Changing a minibinder against a TerB family protein

The target is a tellurite resistance TerB family protein from an unclassified Phylobacterium-independent isolate of Phenylobacterium, possibly just one domain of it.

Target sequence: MSSVLSLRRPIRATGRAEQPLRRTPESGRALAAACAIVAGADGWPTDDERRQMVERLRLLADSTRLDLEHVVRAFDRFLNALIEDPETAEPVCMALIARLRSDPGQARALLQACNAVAMADGGYDEAERQAVRRICRAVGVSAEEVGVADAP

Starting binder: DEEEEEKEFMEELKDILEAFKEYMEEEAEKNPDFGKVDPKSFLRSFKKAIAFFASLLRIELEEEQ

A model of the two together, with the target as the first chain:
């Protein structure tokens, strides 16, 4: 992916400045659900791909291993459920994600965290982009704002 | 204690089920084919979602001890 250094806007320090995803059970479930939806978008991830996402989830957490372990276990559980019973699991995951709609700052934080975990160096493929767009619609965030639209 | 944990479980489950209902209602409005699913199939999916949420929350409560 091309560099975004020249595209950064230094005047985002006002108002709804970027905020980290809260480390609550609700936010953890939402992140795990979002990552699972994206991971399953184009089929079943390989064991290596799944392990890499778990590793990135671990790196994202910064202070407590218990919160990290809950998120990782939820991710594994949601991904397994999406594989076994997508008709049930997909709406469950989307509902957990949609709970963040009432807090736009957290909704954006969710998508930024999801990108950090699920996006490979080359960016999302088409199926993954559609999954992220569906998540964005569920929480009221523009896909463009979180870097999922085509780069200029 | 166990009584406080059960209260937390019930409150969180109710909140998640409310969010689930809201999501499903919005999807039914946006997707014309969504509302044409067989009612028994829809009810079965809803019951599975309840079981999934309840199981998830009980695991989280046990791990927070």
């Amino acid at each position: 992916m091309s560099s975004v250094l020249s595209l950064r806007r230094p005047i985002r320090a006002t108002g709804r400045a970027e905020q980290p995803l809260r480390r609550t059970p609700e936010s953890g479930r939402a992140l795990a659900a979002a990552c699972a939806i994206v991971a399953g978008a184009d089929g079943w991830p390989t064991d290596d791909e799944r392990r890499q996402m778990v590793e990135r989830l671990r790196l994202l957490a910064d202070s407590t291993r218990l919160d990290l372990e809950h998120v990782v276990r939820a991710f594994d559980r949601f991904l397994n459920a999406l594989i076994e019973d997508p008709e049930t699991a997909e709406p469950v995951c989307m509902a957990l994600i949609a709970r963040l709609r009432s807090d736009p700052g957290q909704a954006r934080a969710l998508l930024q965290a999801c990108n950090a975990v699920a996006m490979a160096d080359g960016g999302y493929d088409e199926a993954e982009r559609q999954a992220v767009r569906r998540i964005c619609r569920a929480v009221g965030v523009s896909a463009e704002e979180v870097g999922v639209a085509d780069a200029p | 204690d166990e009584e406080e944990e059960e209260k937390e479980f019930m409150e969180e489950l109710k909140d998640i089920l409310e969010a689930f209902k809201e999501y499903m209602e919005e999807e039914a409005e946006k997707n014309p084919d969504f509302g044409k699913v067989d009612p028994k199939s829809f009810l079965r999916s809803f019951k599975k979602a309840i079981a999934f949420f309840a199981s998830l929350l009980r695991i989280e409560l046990e791990e927070e001890q």

All structures and outcomes here are computed, with none measured in an experiment.

The first candidate carries I16->F, which is predicted to strengthen the interaction relative to the starting binder. In the binder's first helix, I16 lies against target L96 and R99, whereas F16 lies against V92 and L96. The larger ring probably covers this nonpolar patch better. This candidate becomes the template, the design on which further changes are made.

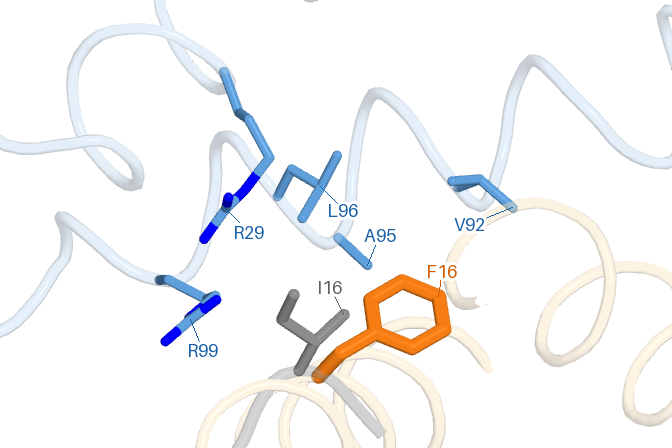
I16->F near target V92, L96 and R99, with the old side chain gray, the new one orange and target residues blue. In every panel, a dashed line is a polar contact in that particular model; a bond that most other predictions lack is treated as absent in the text.

Grafting M24->Y, L57->I and E63->K onto the template loosens its predicted grip. Binder position 24 still touches target P91, and I57 settles against target R29. In the second helix, E63 loses its salt bridge to target R73, and the lysine finds no lasting partner. A positive charge facing arginine is a plausible cause, though the changes come together.

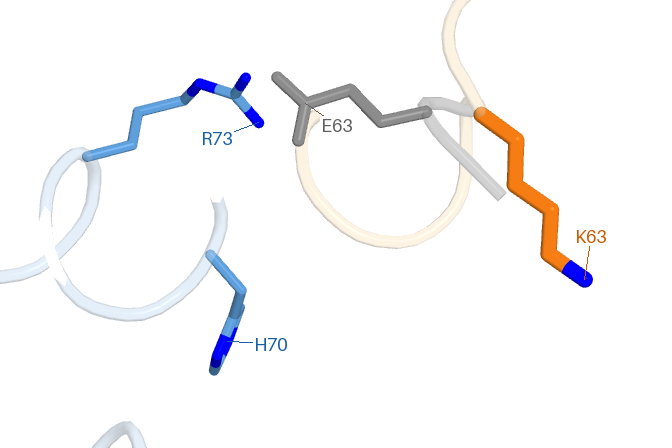
E63->K near target H70 and R73.

L57->I alone seems inconsequential for predicted binding. Isoleucine leans on target R29, which leucine only grazes, but binder F53 loses its own contact with R29. This apparently even trade suggests that the previous loss involves M24->Y or E63->K.

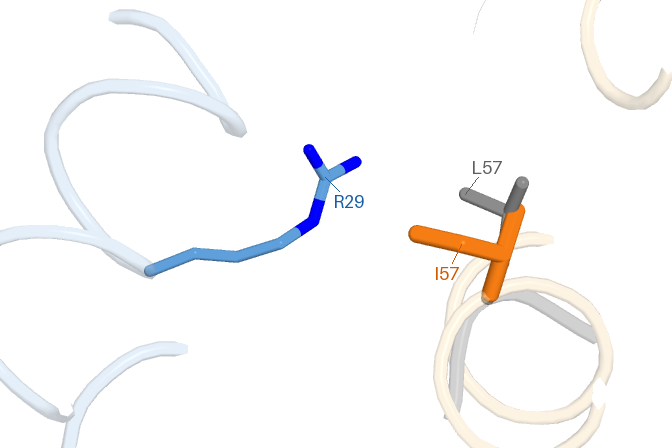
L57->I beside target R29.

Relative to the template, F16->R makes the predicted interaction much weaker. The ring against target V92 and L96 is gone, and the binder has no reliable placement. Burying a charge on that nonpolar patch, close to target arginines, is probably costly.

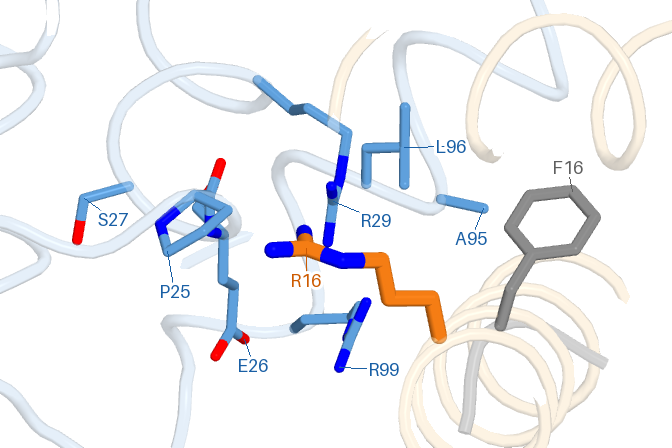
F16->R laid onto the template's pose, near target R29, A95, L96 and R99.

Adding L56->W leaves the modelled grip about the same. In the second helix, leucine contacts target A74, R77 and F78, while tryptophan exchanges R77 for R29. Binder F53 shifts from target R29 to V92, and binder F20 loses V92. The site seems to accept a large ring without a net gain.

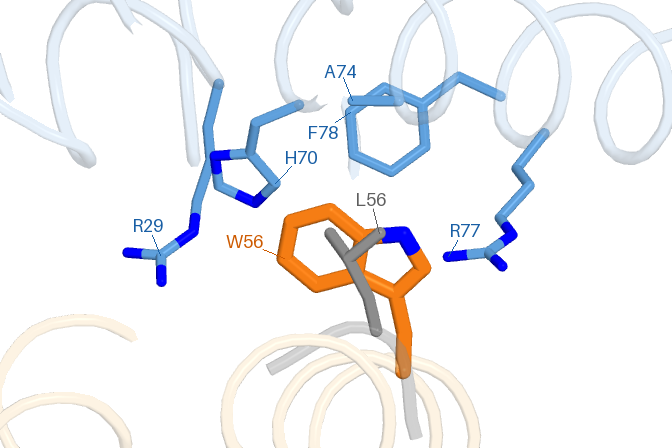
L56->W among target R29, A74, R77 and F78.

F20->Q appears highly unfavorable to predicted binding. F20, in the first helix, covers target P91, V92 and A95, and with glutamine the complex is no longer modelled with confidence. These nonpolar side chains offer an amide no hydrogen bonds to make up for the water it would shed.

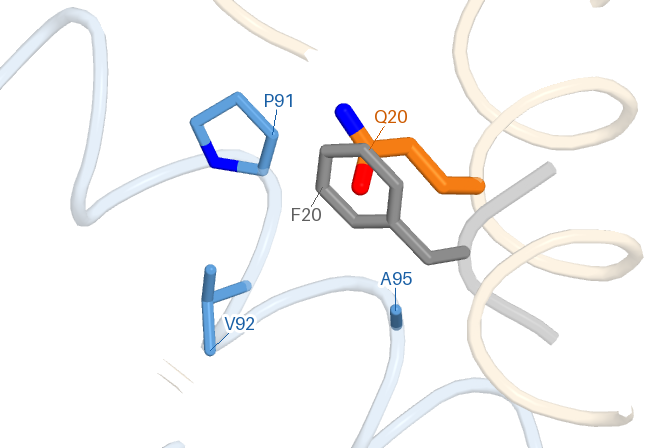
F20->Q facing target P91, V92 and A95.

With A49->F, the interaction is predicted to be far weaker than the template's. A49, in the second helix, only brushes target T88 and V92, and the phenylalanine variant has no dependable pose. Light contact need not mean spare room, and the ring may simply not fit.

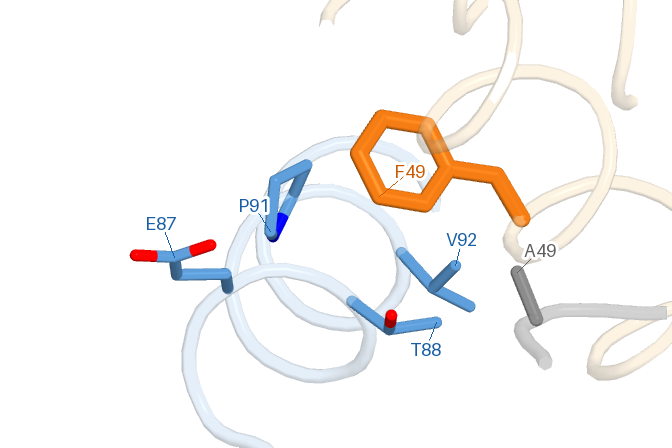
A49->F near target T88, P91 and V92.

Grafting F53->Y onto the template improves its predicted grip. This second-helix residue keeps its contacts with target R29 and L96 and adds V92. Tyrosine may suit a boundary between nonpolar and charged surface, although no hydrogen bond is seen for its hydroxyl. The template now carries F16 and Y53.

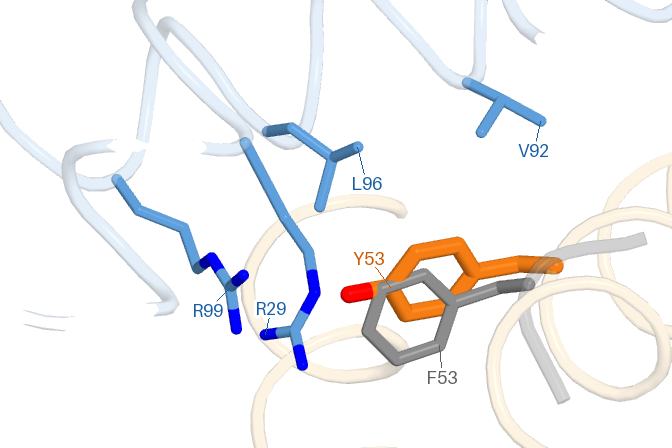
F53->Y among target R29, V92, L96 and R99.

Together, E26->D, K30->W and L56->R look very unfavorable to predicted binding. In the template, binder E26 forms a salt bridge with target R101, binder K30 sits near the like charge of target R137, and binder L56 rests on target R77 and F78. The candidate has no trustworthy pose. Aspartate's shorter reach or an arginine placed against R77 could each matter, but neither is isolated.

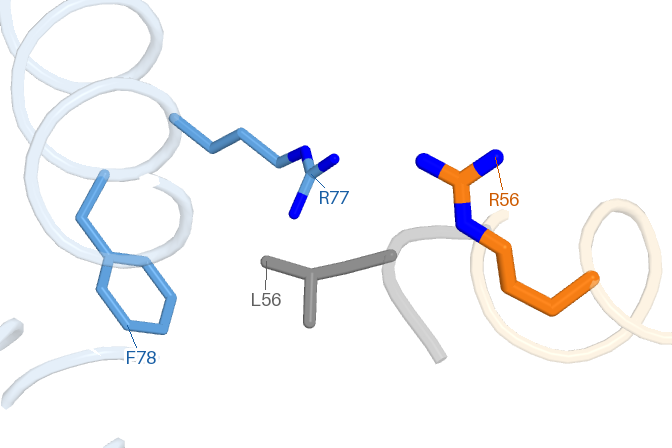
L56->R laid onto the template's pose, beside target R77 and F78.

Combining F16->V, Y23->F and Y53->F greatly weakens the predicted interaction, and the binder's placement becomes uncertain. Valine offers less surface to target V92 and L96, and F53 undoes the previous gain. Binder Y23, which lies along target P91, M94 and A95, loses the hydroxyl available for its hydrogen bond to target R134. Any of these may contribute.

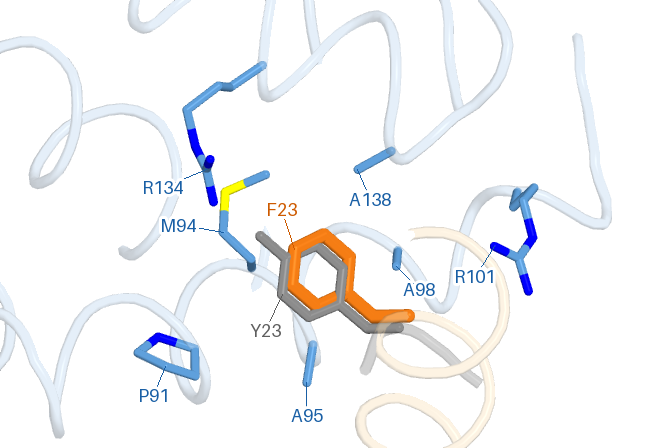
Y23->F near target P91, M94, A95 and R134.

Putting E12->L into the template sharply loosens its modelled grip. E12, in the first helix, forms salt bridges with target R29 and R99, whereas leucine merely skims R29. The hydrogen bond from binder Y23 to target R134 also disappears. This single change suggests that a negative charge between the arginines is important.

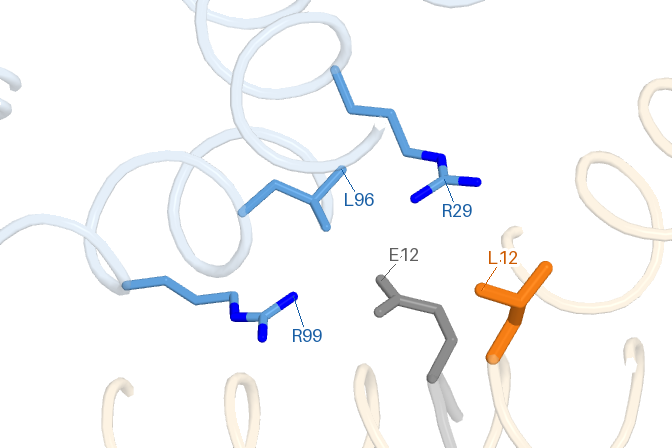
E12->L near target R29, L96 and R99.

The set E12->I, Y23->W and S55->K seems strongly unfavorable to predicted binding. Isoleucine likewise gives up the salt bridges to target R29 and R99. Binder W23 reaches target A98 but loses P91 and the hydrogen bond to R134, while position 55 stays unengaged. The missing acid could be explanation enough, so this says little about W23.

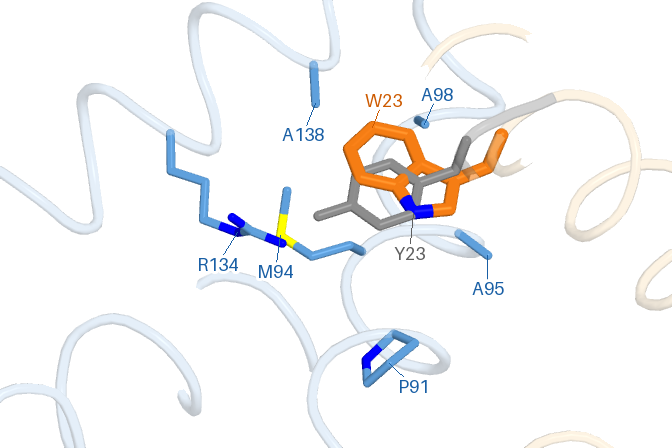
Y23->W near target P91, M94, A95, A98 and R134.

Relative to the template, F34->Y makes the predicted interaction neither stronger nor weaker. This binder loop position has no persistent target contact with either ring, so the hydroxyl presumably has little to act on.

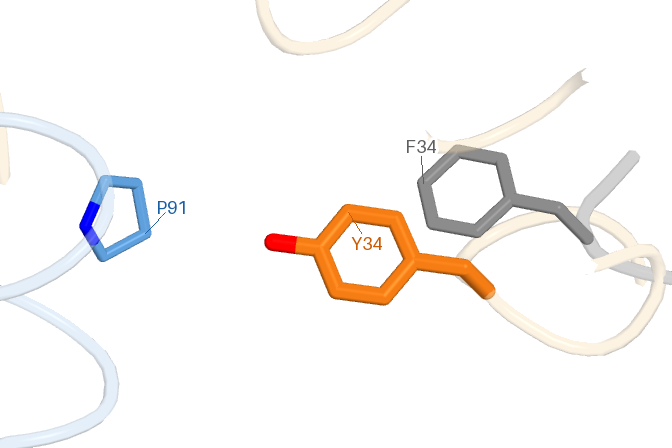
F34->Y shown with target P91.

Introducing E26->P, Y53->F and E63->Q loosens the predicted grip considerably. Proline removes the binder's salt bridge to target R101 and may distort the first helix. Binder F53 loses target V92, and binder Q63 has a hydrogen bond to target R73 in place of salt bridges to R73 and R77. Each is a plausible part of the loss.

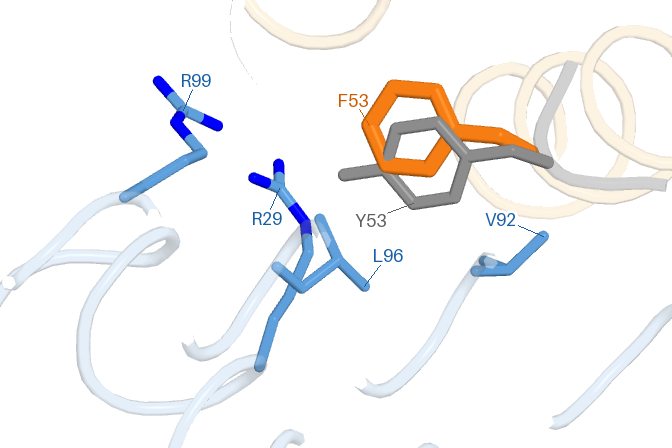
Y53->F among target R29, V92, L96 and R99.

S45->K appears to make little difference to predicted binding. The serine, in the second helix, has no regular partner, and lysine only just reaches target E87. Opposite charges probably add little when they meet so loosely. The change is not kept.

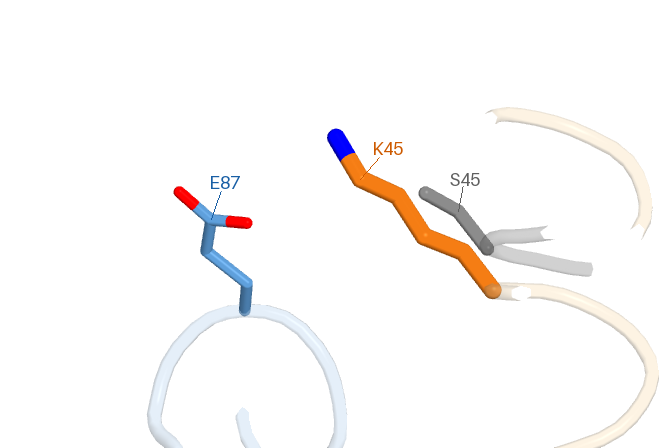
S45->K near target E87.

D15->Y makes the predicted interaction much weaker than the template's. In the first helix, aspartate hardly meets target R99, while tyrosine lies against target E26 and R99 and makes a backbone hydrogen bond with R99. That arginine now pairs with binder E18 and E22 instead of E12, and binder Y23 loses its bond to target R134. The new contacts apparently fail to repay those they displace.

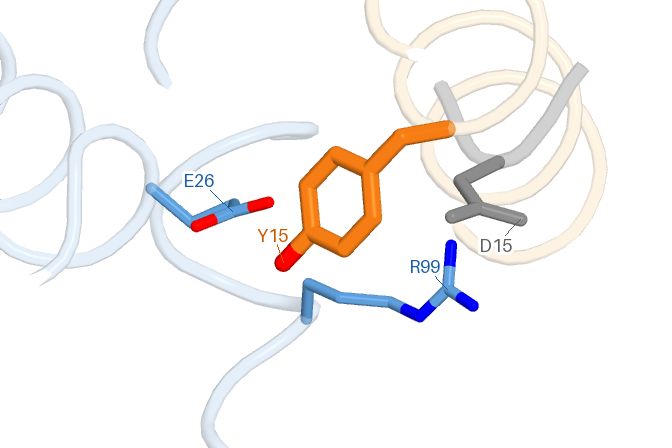
D15->Y beside target E26 and R99.

Grafting F16->S onto the template greatly loosens its predicted grip, leaving no well-defined pose. Small, polar serine cannot cover target V92 and L96 as the ring does. Together with the arginine result, this suggests that position 16 needs nonpolar bulk.

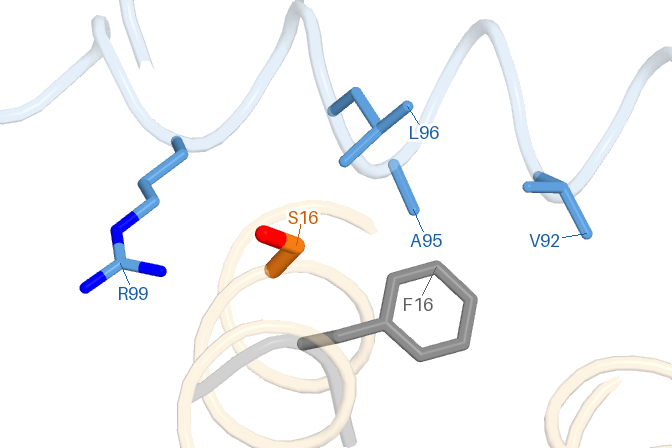
F16->S near target V92, A95, L96 and R99.

The combination of A19->E, K48->F and L56->F seems very unfavorable to predicted binding. In the template, binder A19 sits against target R99, K48 grazes target T88, and L56 meets target R77 and F78. Glutamate might crowd the spot that alanine fills despite its complementary charge, but without a reliable pose the cause remains open.

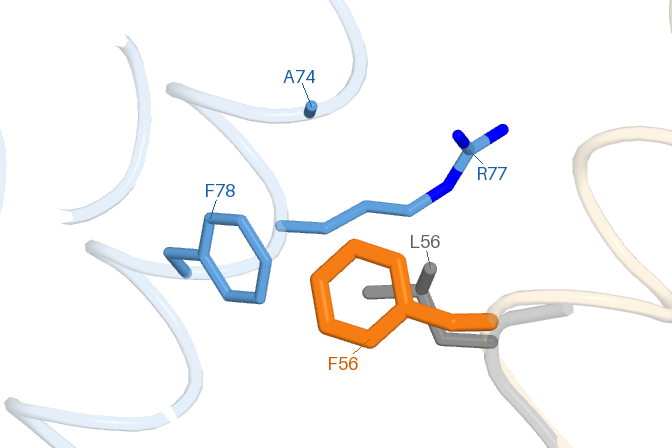
L56->F laid onto the template's pose, near target A74, R77 and F78.

Relative to the template, F20->L, L43->Q and L56->F make the predicted interaction stronger. Binder L20 keeps the nonpolar contact with target P91 and A95, and position 43 stays off the interface. Binder F56 retains target R77 and F78 and adds R29 and A74. Elsewhere, binder F16 and A19 take over target A95 from Y23, and binder F52 gains target T88. The broader reach of F56 may help, though no change can be credited alone. Its presence here also suggests that the previous loss involves A19->E or K48->F. All three changes are kept.

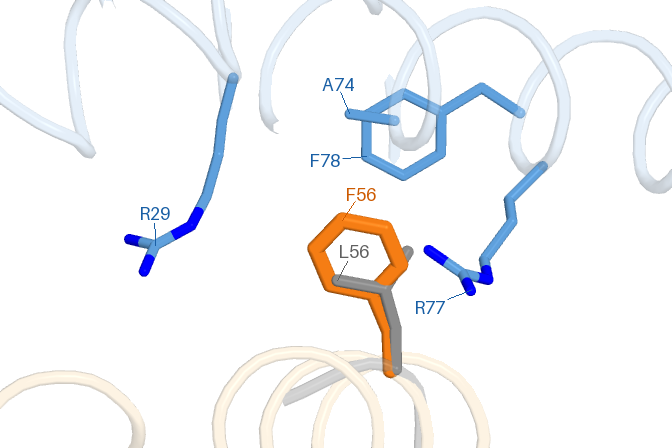
L56->F among target R29, A74, R77 and F78.

This candidate is the best design overall. It carries I16->F, F20->L, L43->Q, F53->Y and L56->F, has a confidently modelled interface, and is predicted to bind far better than the starting binder.

Final binder: DEEEEEKEFMEELKDFLEALKEYMEEEAEKNPDFGKVDPKSFQRSFKKAIAFYASFLRIELEEEQ

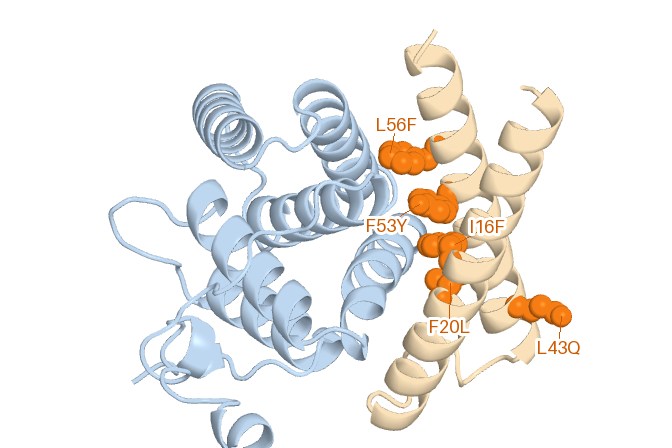
The final complex, with the target pale blue, the binder pale orange and side chains that differ from the start as orange spheres.

The predictions favor a nonpolar center bordered by acidic side chains. On the binder's first helix, they favor phenylalanine at 16 over target V92, A95 and L96, and leucine or phenylalanine at 20 over P91 and A95. Binder Y23 and M24 extend this cover around target P91, with Y23 hydrogen bonding to target E90 in the final model. On the second helix, binder F52 lies over target F78, A81 and V92, tyrosine is preferred to phenylalanine at 53, and 56 accepts a sizeable hydrophobic residue against target R77 and F78.

Around that center, the best-supported charge is binder E12, paired with target R29 and R99. The best design also keeps binder E26 for target R101, E60 for R29, and E63 for R73 and R77, though none is tested alone. The predictions argue against polar or charged residues at 16, glutamine at 20, losing the acid at 12, and placing a bulky ring at 15 or 49.